Designing a minibinder against a Bacillaceae spore coat protein

A largely helical surface that mixes charged, polar and oily side chains poses a chemical problem: a binder must cover the oily parts without stranding charged or polar groups away from water. Here a 63-residue minibinder faces such a site on a spore coat protein from Bacillaceae. All structures and outcomes below are predicted by a model, and none comes from an experiment.

Target sequence: MILPAVDLGLMAEHLSTHKGMLHKLKGYYSRATNAELKEIIGLQINVMRMHVKVMLQLINPYNQNSPEVTPLHALSDDPFRKKTGEPATAHDHAIALEARASAKNMAGDNFFSALLMKDNHVRNAHIQMALQQASLQEMYSRLIKRMGLGYTPHASINAQIGTYQHFEQLF

Starting binder: MTEFEKLKEQIDKMTGNEANDFALKLLKEMLEVSDLSPEGAEKYDTLRKAYFEALDKFIASDD

Predicted complex (target, then binder):
Amino acid sequence: MILPAVDLGLMAEHLSTHKGMLHKLKGYYSRATNAELKEIIGLQINVMRMHVKVMLQLINPYNQNSPEVTPLHALSDDPFRKKTGEPATAHDHAIALEARASAKNMAGDNFFSALLMKDNHVRNAHIQMALQQASLQEMYSRLIKRMGLGYTPHASINAQIGTYQHFEQLF
Amino acid sequence: MTEFEKLKEQIDKMTGNEANDFALKLLKEMLEVSDLSPEGAEKYDTLRKAYFEALDKFIASDD
Repeated sequence: MILPAVDLGLMAEHLSTHKGMLHKLKGYYSRATNAELKEIIGLQINVMRMHVKVMLQLINPYNQNSPEVTPLHALSDDPFRKKTGEPATAHDHAIALEARASAKNMAGDNFFSALLMKDNHVRNAHIQMALQQASLQEMYSRLIKRMGLGYTPHASINAQIGTYQHFEQLF
Repeated sequence: MTEFEKLKEQIDKMTGNEANDFALKLLKEMLEVSDLSPEGAEKYDTLRKAYFEALDKFIASDD
């Protein structure tokens, strides 16, 4: 199958990004000591290896198969049932923060690229890739909260009431 | 031979890329364990140990 030039070019960029990020994640997995952090990093590695395999199958002009990204719901948002609550080092916290930011950036990049892609199979694969990175970002966010290191200030109730009233009258 | 020892023996013969593909298969099998009995818990724990064994093999490789 011959691809639109924009689809090929965007996938080449994503493959380069996946190569660099997979190298970094292997280093993180080796250095992390918190068991929950290692579990999420390992899951992200597996998910991203599947993304690379799917993109290479989409690029291969002689491939007659219709490759699919395994939906994240089939892998579970949190496949590791027991949470140990083990202490995290400052090093583990730094890894978790950076890995979360990387998952966020890759989710955004994949979704933005999907909106530019012209082949429906390529587009749909990148939407699934984006959703999977977004789910990983949420897993890291929940872990950081369990580490006791999240800071989430809230709006006032008056600000919420005022916002609701202002926009309700417009629709 | 335990089920874990059988899985470890298979993993020891794999390349890094093969081990990573096997880790994904094991992860999917873990998601399918619904039995809350001691037998189901043992099956889940066996799969989890094998999953990390396979992932460690991949991480140690140049693949």

Each mutant is made from, and compared with, the best design so far, called the template. Replacements are always in the binder. The first template is the starting binder, which the model cannot place on the target with confidence.

1. Problem: What does L55R, in helix 3, do to the starting binder? Solution: It is predicted to impair binding. Neither the leucine nor the arginine version docks reliably, so no contact can explain the difference. Leu55 stays.

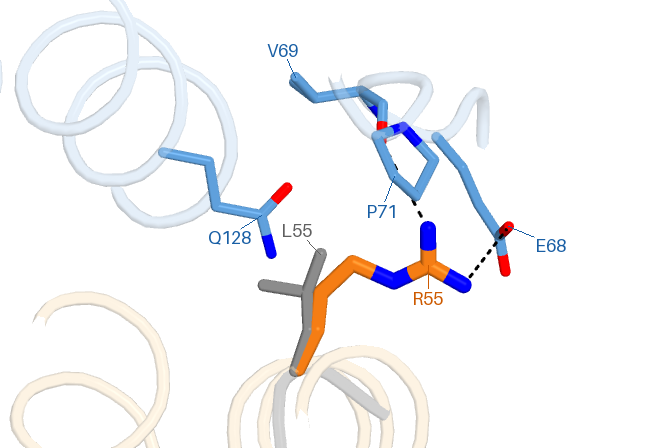
L55R near target Glu68, Val69, Pro71 and Gln128, with the old binder overlaid on the new pose; in close-ups the old side chain is gray, the new one orange and target residues blue. Only one of the repeated predictions is pictured each time, with dashes for its possible hydrogen bonds; the text counts only contacts that most of the models share.

2. Problem: How does D21Y, in helix 2, compare? Solution: The mutant comes out behind in the prediction. An acid gives way to an aromatic ring, but both placements are too uncertain to supply a reason. Asp21 is retained.

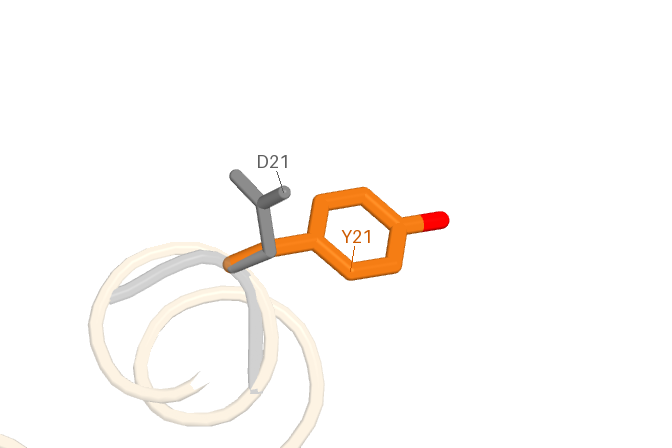
D21Y, with the old binder overlaid on the new pose and no target residue close enough to draw.

3. Problem: What follows from L31K, in helix 2? Solution: Predicted affinity increases, and the binder now has a credible pose. Lys31 hydrogen-bonds to the backbone of target His73 and rests against target Ala74. Its amino group can donate to a backbone carbonyl, as leucine cannot, which may anchor the helix. This mutant becomes the template.

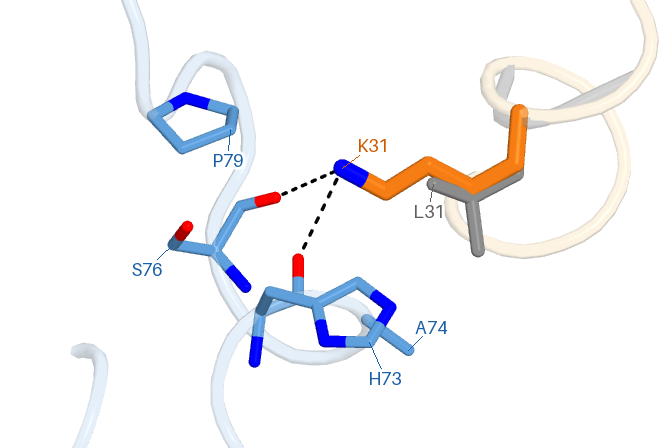
L31K beside target His73, Ala74, Ser76 and Pro79, with the old binder overlaid on the new pose.

4. Problem: What happens with K31N at the same position? Solution: The mutant is expected to be a weaker binder. The pose in which Lys31 reaches target His73 and Ala74 is no longer dependable. Asparagine also donates hydrogen bonds, so lysine's length or charge probably matters. Lys31 stays.

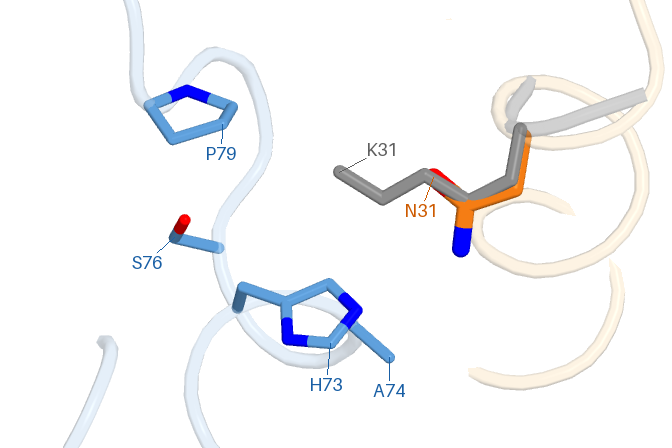
K31N overlaid on the template's pose, beside target His73, Ala74, Ser76 and Pro79.

5. Problem: How does I59Q + S61Q, in helix 3 and the following loop, fare? Solution: It is predicted to bind far worse. In the template, Ile59 lies against target Lys26 and Tyr29, and the Ser61 backbone hydrogen-bonds to that lysine. The mutant has no reliable placement. Losing a hydrophobic side chain at 59 is a plausible cause, but the two effects cannot be separated. Neither replacement is kept.

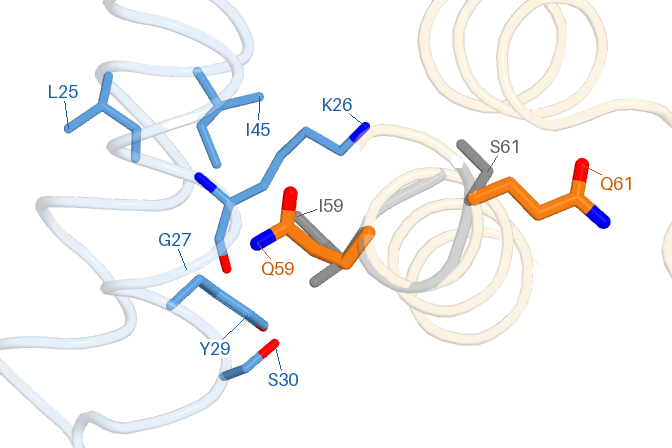
I59Q + S61Q overlaid on the template's pose, near target Lys26, Tyr29, Ser30 and Ile45.

6. Problem: What is the effect of N20Y, in helix 2? Solution: Predicted binding is essentially unchanged. Like Asn20, Tyr20 leans on target Arg49, and it adds a hydrogen bond to target Asn46. However, binder Asp21 loses its salt bridge with target Lys53, and binder Phe58 leaves target Ile45. The gains and losses may cancel, and the template stands.

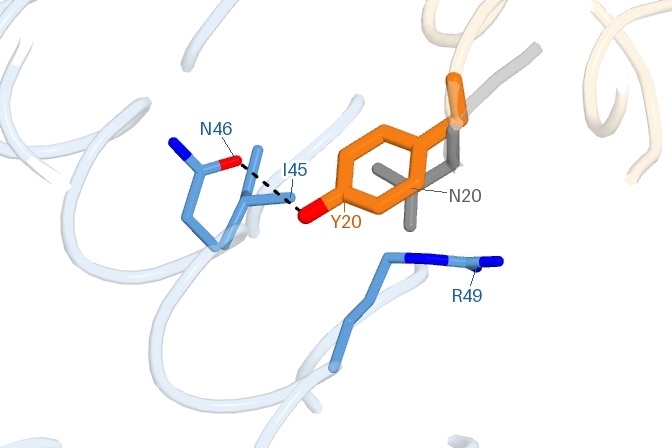
N20Y with target Ile45, Asn46 and Arg49.

7. Problem: What does L24E do in helix 2? Solution: Predicted affinity decreases sharply. Leu24 sits against target Asn46 and Leu75, whereas the glutamate version cannot be docked with confidence. A carboxylate pressed against leucine would likely shed water without finding a compensating charge. Leu24 remains.

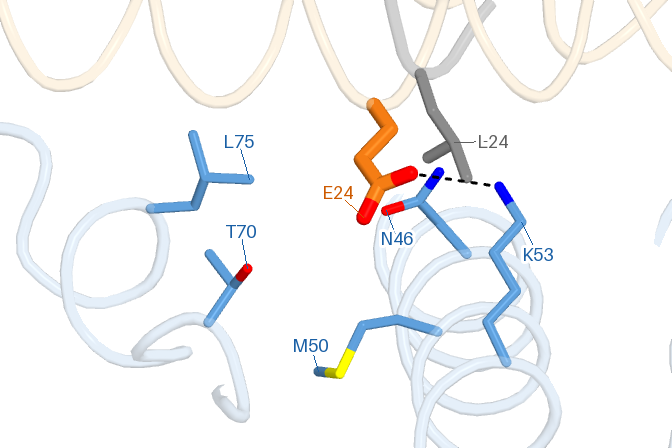
L24E among target Asn46, Met50, Lys53, Thr70 and Leu75.

8. Problem: How does N20F compare with the template? Solution: It is expected to be a much stronger binder. Asn20 touches only target Arg49, while Phe20 covers both Arg49 and Asn46. Binder Ile59 also gains contact with target Ile45, and the backbone of binder Asp62 bonds to target Lys19. An aromatic face suits arginine's flat, charged end, but tyrosine offers that too, so the absence of a hydroxyl seems to let the ring settle without disturbing its neighbours. Phe20 is carried forward.

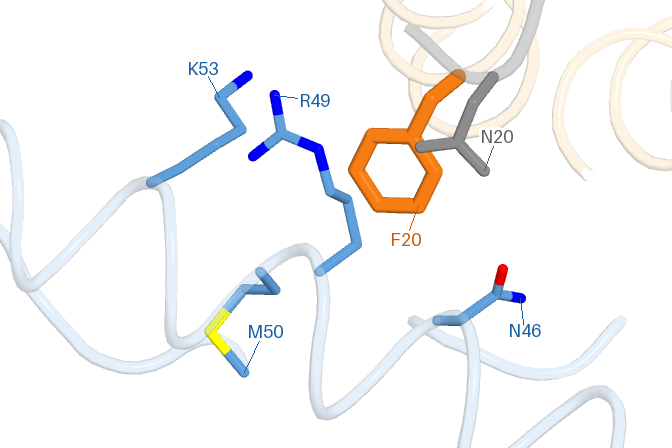
N20F with target Asn46, Arg49, Met50 and Lys53.

9. Problem: What results from V33I + I59V, in a loop and helix 3 respectively? Solution: The pair is predicted to improve binding. Position 33 makes no lasting target contact before or after. Val59 keeps isoleucine's contacts with target Lys26 and Tyr29 but gives up Ile45. These contacts do not explain the gain, and neither replacement can be credited alone. Both enter the template.

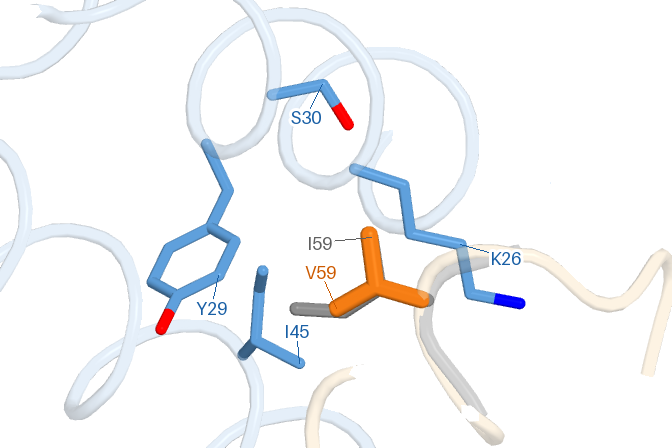
I59V with target Lys26, Tyr29, Ser30 and Ile45.

10. Problem: What does F58Y do in helix 3? Solution: The mutant is predicted to bind worse. Both rings nestle against target Lys26, Ile45 and Arg49, and tyrosine adds a hydrogen bond to Arg49. Yet the backbone bond from position 58 to target Lys26 disappears, as do the links from binder Asp21 to target Lys53 and binder Asp62 to target Lys19. Accommodating the hydroxyl apparently costs more than it returns. Phe58 stays.

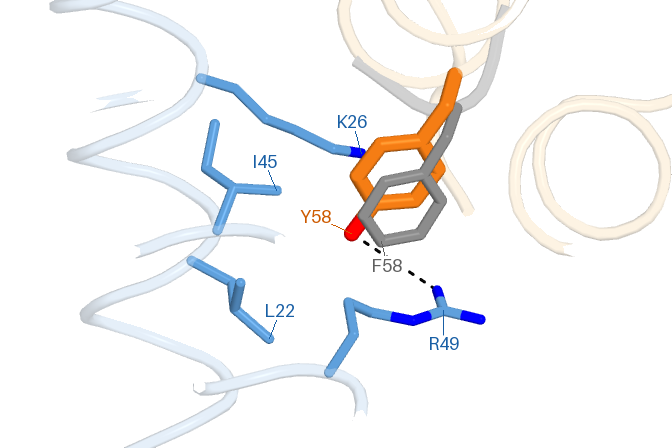
F58Y with target Leu22, Lys26, Ile45 and Arg49.

11. Problem: How does L55R fare on the present template? Solution: It comes out behind in the prediction. Leu55 simply rests on target Tyr29. Arg55 keeps that contact, hydrogen-bonds to the tyrosine, touches target Gly42 and forms a salt bridge with target Glu39. Binder Asp56 also bonds to Tyr29. The contacts do not account for the loss, though confining and dehydrating a long, charged side chain may be costly. Leu55 is retained.

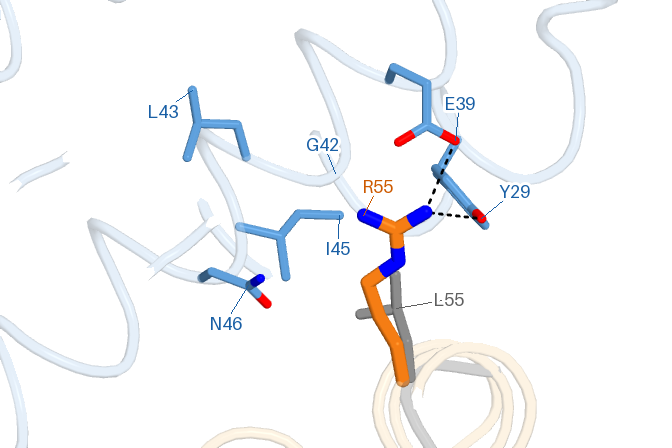
L55R with target Tyr29, Glu39, Gly42 and Ile45.

12. Problem: What is expected of L27E, in helix 2? Solution: It is predicted to impair binding severely. Leu27 lies along target Leu75, Ser76 and Asp77, but Glu27 only grazes target Leu43 and Asn46 in a shifted pose. Despite some new packing elsewhere, binder Lys31 loses its bonds to the backbone of target His73 and Ser76. Lost hydrophobic contact and repulsion from target Asp77 probably both contribute. Leu27 stays.

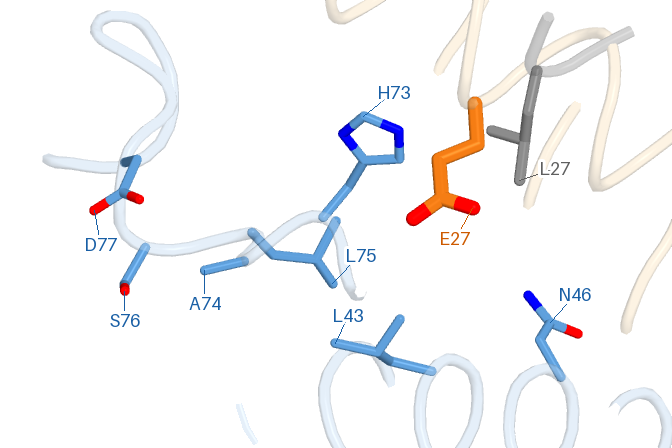
L27E with target Leu43, Asn46, Leu75, Ser76 and Asp77.

13. Problem: How does F58V compare? Solution: Predicted affinity decreases. Of phenylalanine's partners on the target, Lys26, Ile45 and Arg49, valine keeps only Arg49. The backbone bonds from binder positions 58 and 63 to target Lys26 also vanish, although a few contacts appear elsewhere. Valine seems too small to span this patch, and the template is unchanged.

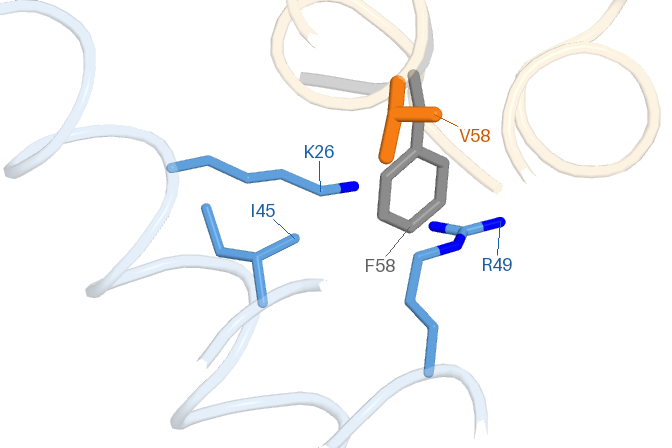
F58V with target Lys26, Ile45 and Arg49.

14. Problem: What follows from D21P + L55I, in helices 2 and 3? Solution: The mutant falls far behind in the prediction. The template pairs Asp21 with target Lys53 and Leu55 with target Tyr29, but the mutant finds no convincing pose. Proline removes the charge and can distort a helix, while isoleucine branches closer to the backbone than leucine. Either could contribute, and both are dropped.

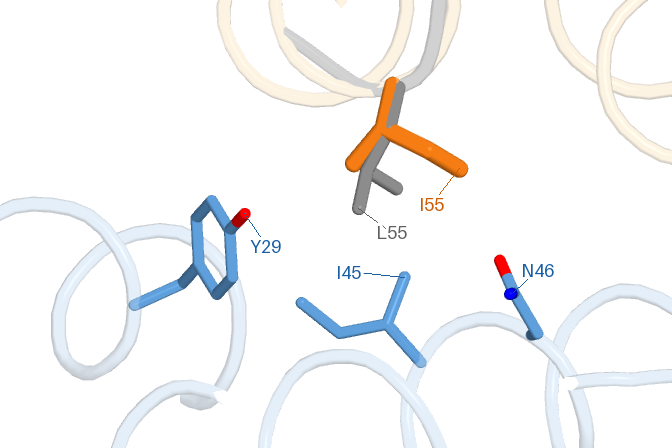
L55I overlaid on the template's pose, near target Tyr29, Ile45 and Asn46.

15. Problem: What does M30G do in helix 2? Solution: The mutant is predicted to bind better. Met30 presses on target Asp77, whereas Gly30 just brushes target Phe80. Binder Leu27 now reaches Phe80, binder Lys31 meets target Pro79, and binder Tyr44 bonds to that proline's backbone. Binder Arg48 loses a salt bridge with target Asp77 but escapes the like charge of target Arg81, and binder Phe52 also leaves Asp77. Removing the side chain plausibly lets this stretch of the target fit more closely. Gly30 joins the template.

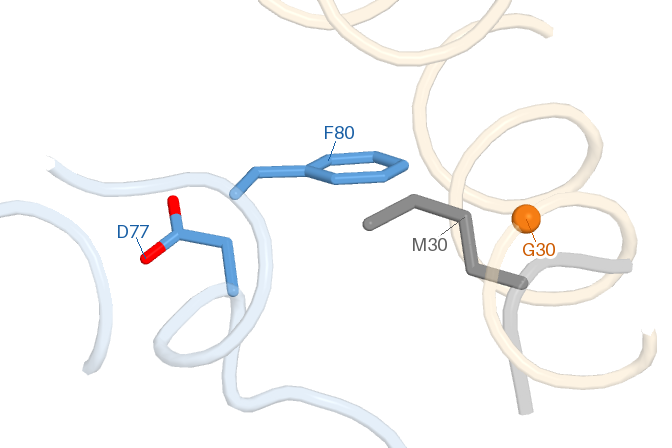
M30G with target Asp77 and Phe80.

16. Problem: What is the effect of F58W? Solution: The mutant is expected to be a far weaker binder. Phe58 fits against target Lys26, Ile45 and Arg49, but with tryptophan the placement becomes uncertain. Taken with the valine and tyrosine results, this suggests a space closely matched to a plain phenyl ring. Phe58 remains.

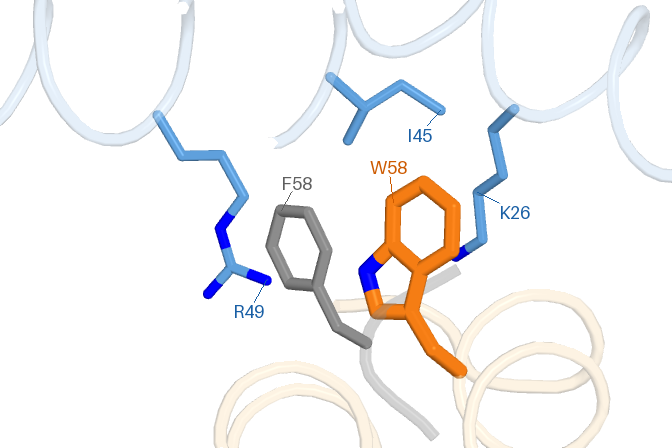
F58W with target Lys26, Ile45 and Arg49.

17. Problem: How does F52D, in helix 3, fare? Solution: It is predicted to bind much worse. Phe52 lies against target Phe80 and Arg81, and the aspartate version has no trustworthy pose. An acid might pair with the arginine, but it cannot replace a broad nonpolar face and may be repelled by target Asp77. Phe52 stays.

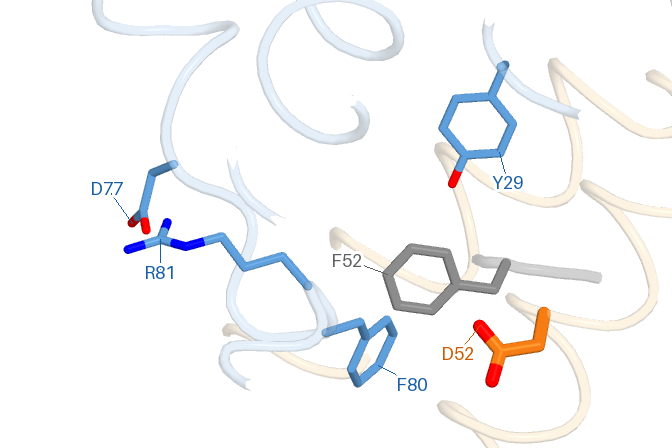
F52D with target Tyr29, Asp77, Phe80 and Arg81.

18. Problem: What results from D21G? Solution: Predicted affinity decreases steeply. Asp21 forms a salt bridge with target Lys53, while Gly21 holds no lasting contact. Binder Tyr44 gains packing against target Pro79, evidently too little to compensate. The missing charge is a likely cause, but N20Y lost the same bridge without a net penalty, so glycine may also loosen helix 2. Asp21 is retained.

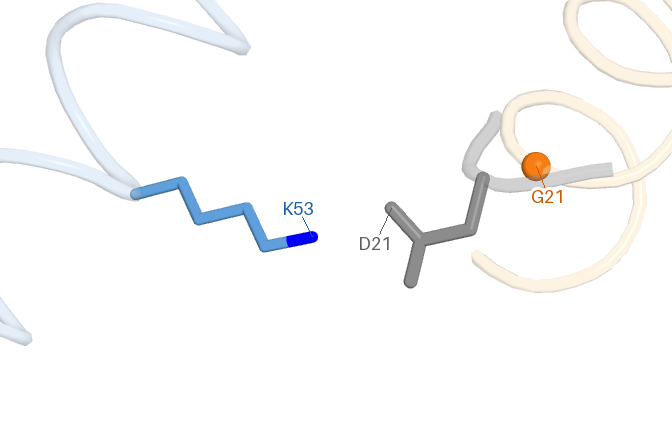
D21G with target Lys53.

The best design overall is mutant 15, which carries N20F + M30G + L31K + V33I + I59V. It is predicted to bind far better than the starting binder, and its interface is modelled with confidence.

Final binder: MTEFEKLKEQIDKMTGNEAFDFALKLLKEGKEISDLSPEGAEKYDTLRKAYFEALDKFVASDD

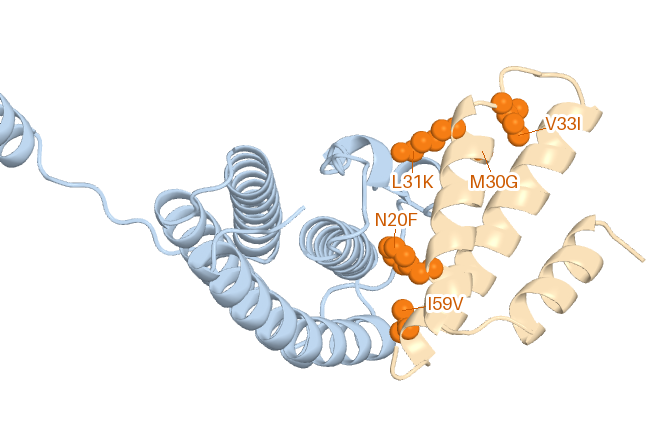
The final complex, with the target pale blue, the binder pale orange and side chains that differ from the start as orange spheres.

For this target, the predictions favor hydrophobic packing supported by a few well-placed polar links. On binder helix 2, they favor phenylalanine at 20 against target Asn46 and Arg49, and leucines at 24 and 27 against target Leu75. Position 21 suits an acid facing target Lys53, and 31 a long, positively charged donor reaching the backbone of target His73, Ala74 and Ser76. Glycine at 30 appears to leave room for target Phe80.

On binder helix 3, they favor an aromatic ring at 52 against target Phe80 and Arg81, leucine over arginine at 55, and phenylalanine at 58 against target Lys26, Ile45 and Arg49. A compact hydrophobic residue at 59 appears to suit target Lys26 and Tyr29, though this position never changes alone. Binder Asn17, Tyr44, Arg48, Tyr51 and the tail backbone also contact the target, but their individual worth is untested.

The predictions argue against acids at 24, 27 and 52, against tyrosine, glycine or probably proline at 21, and against shrinking, enlarging or adding a hydroxyl to Phe58. They also warn against trusting an extra hydrogen bond or salt bridge on sight, since those offered by Tyr20, Arg55 and Tyr58 bring no predicted gain.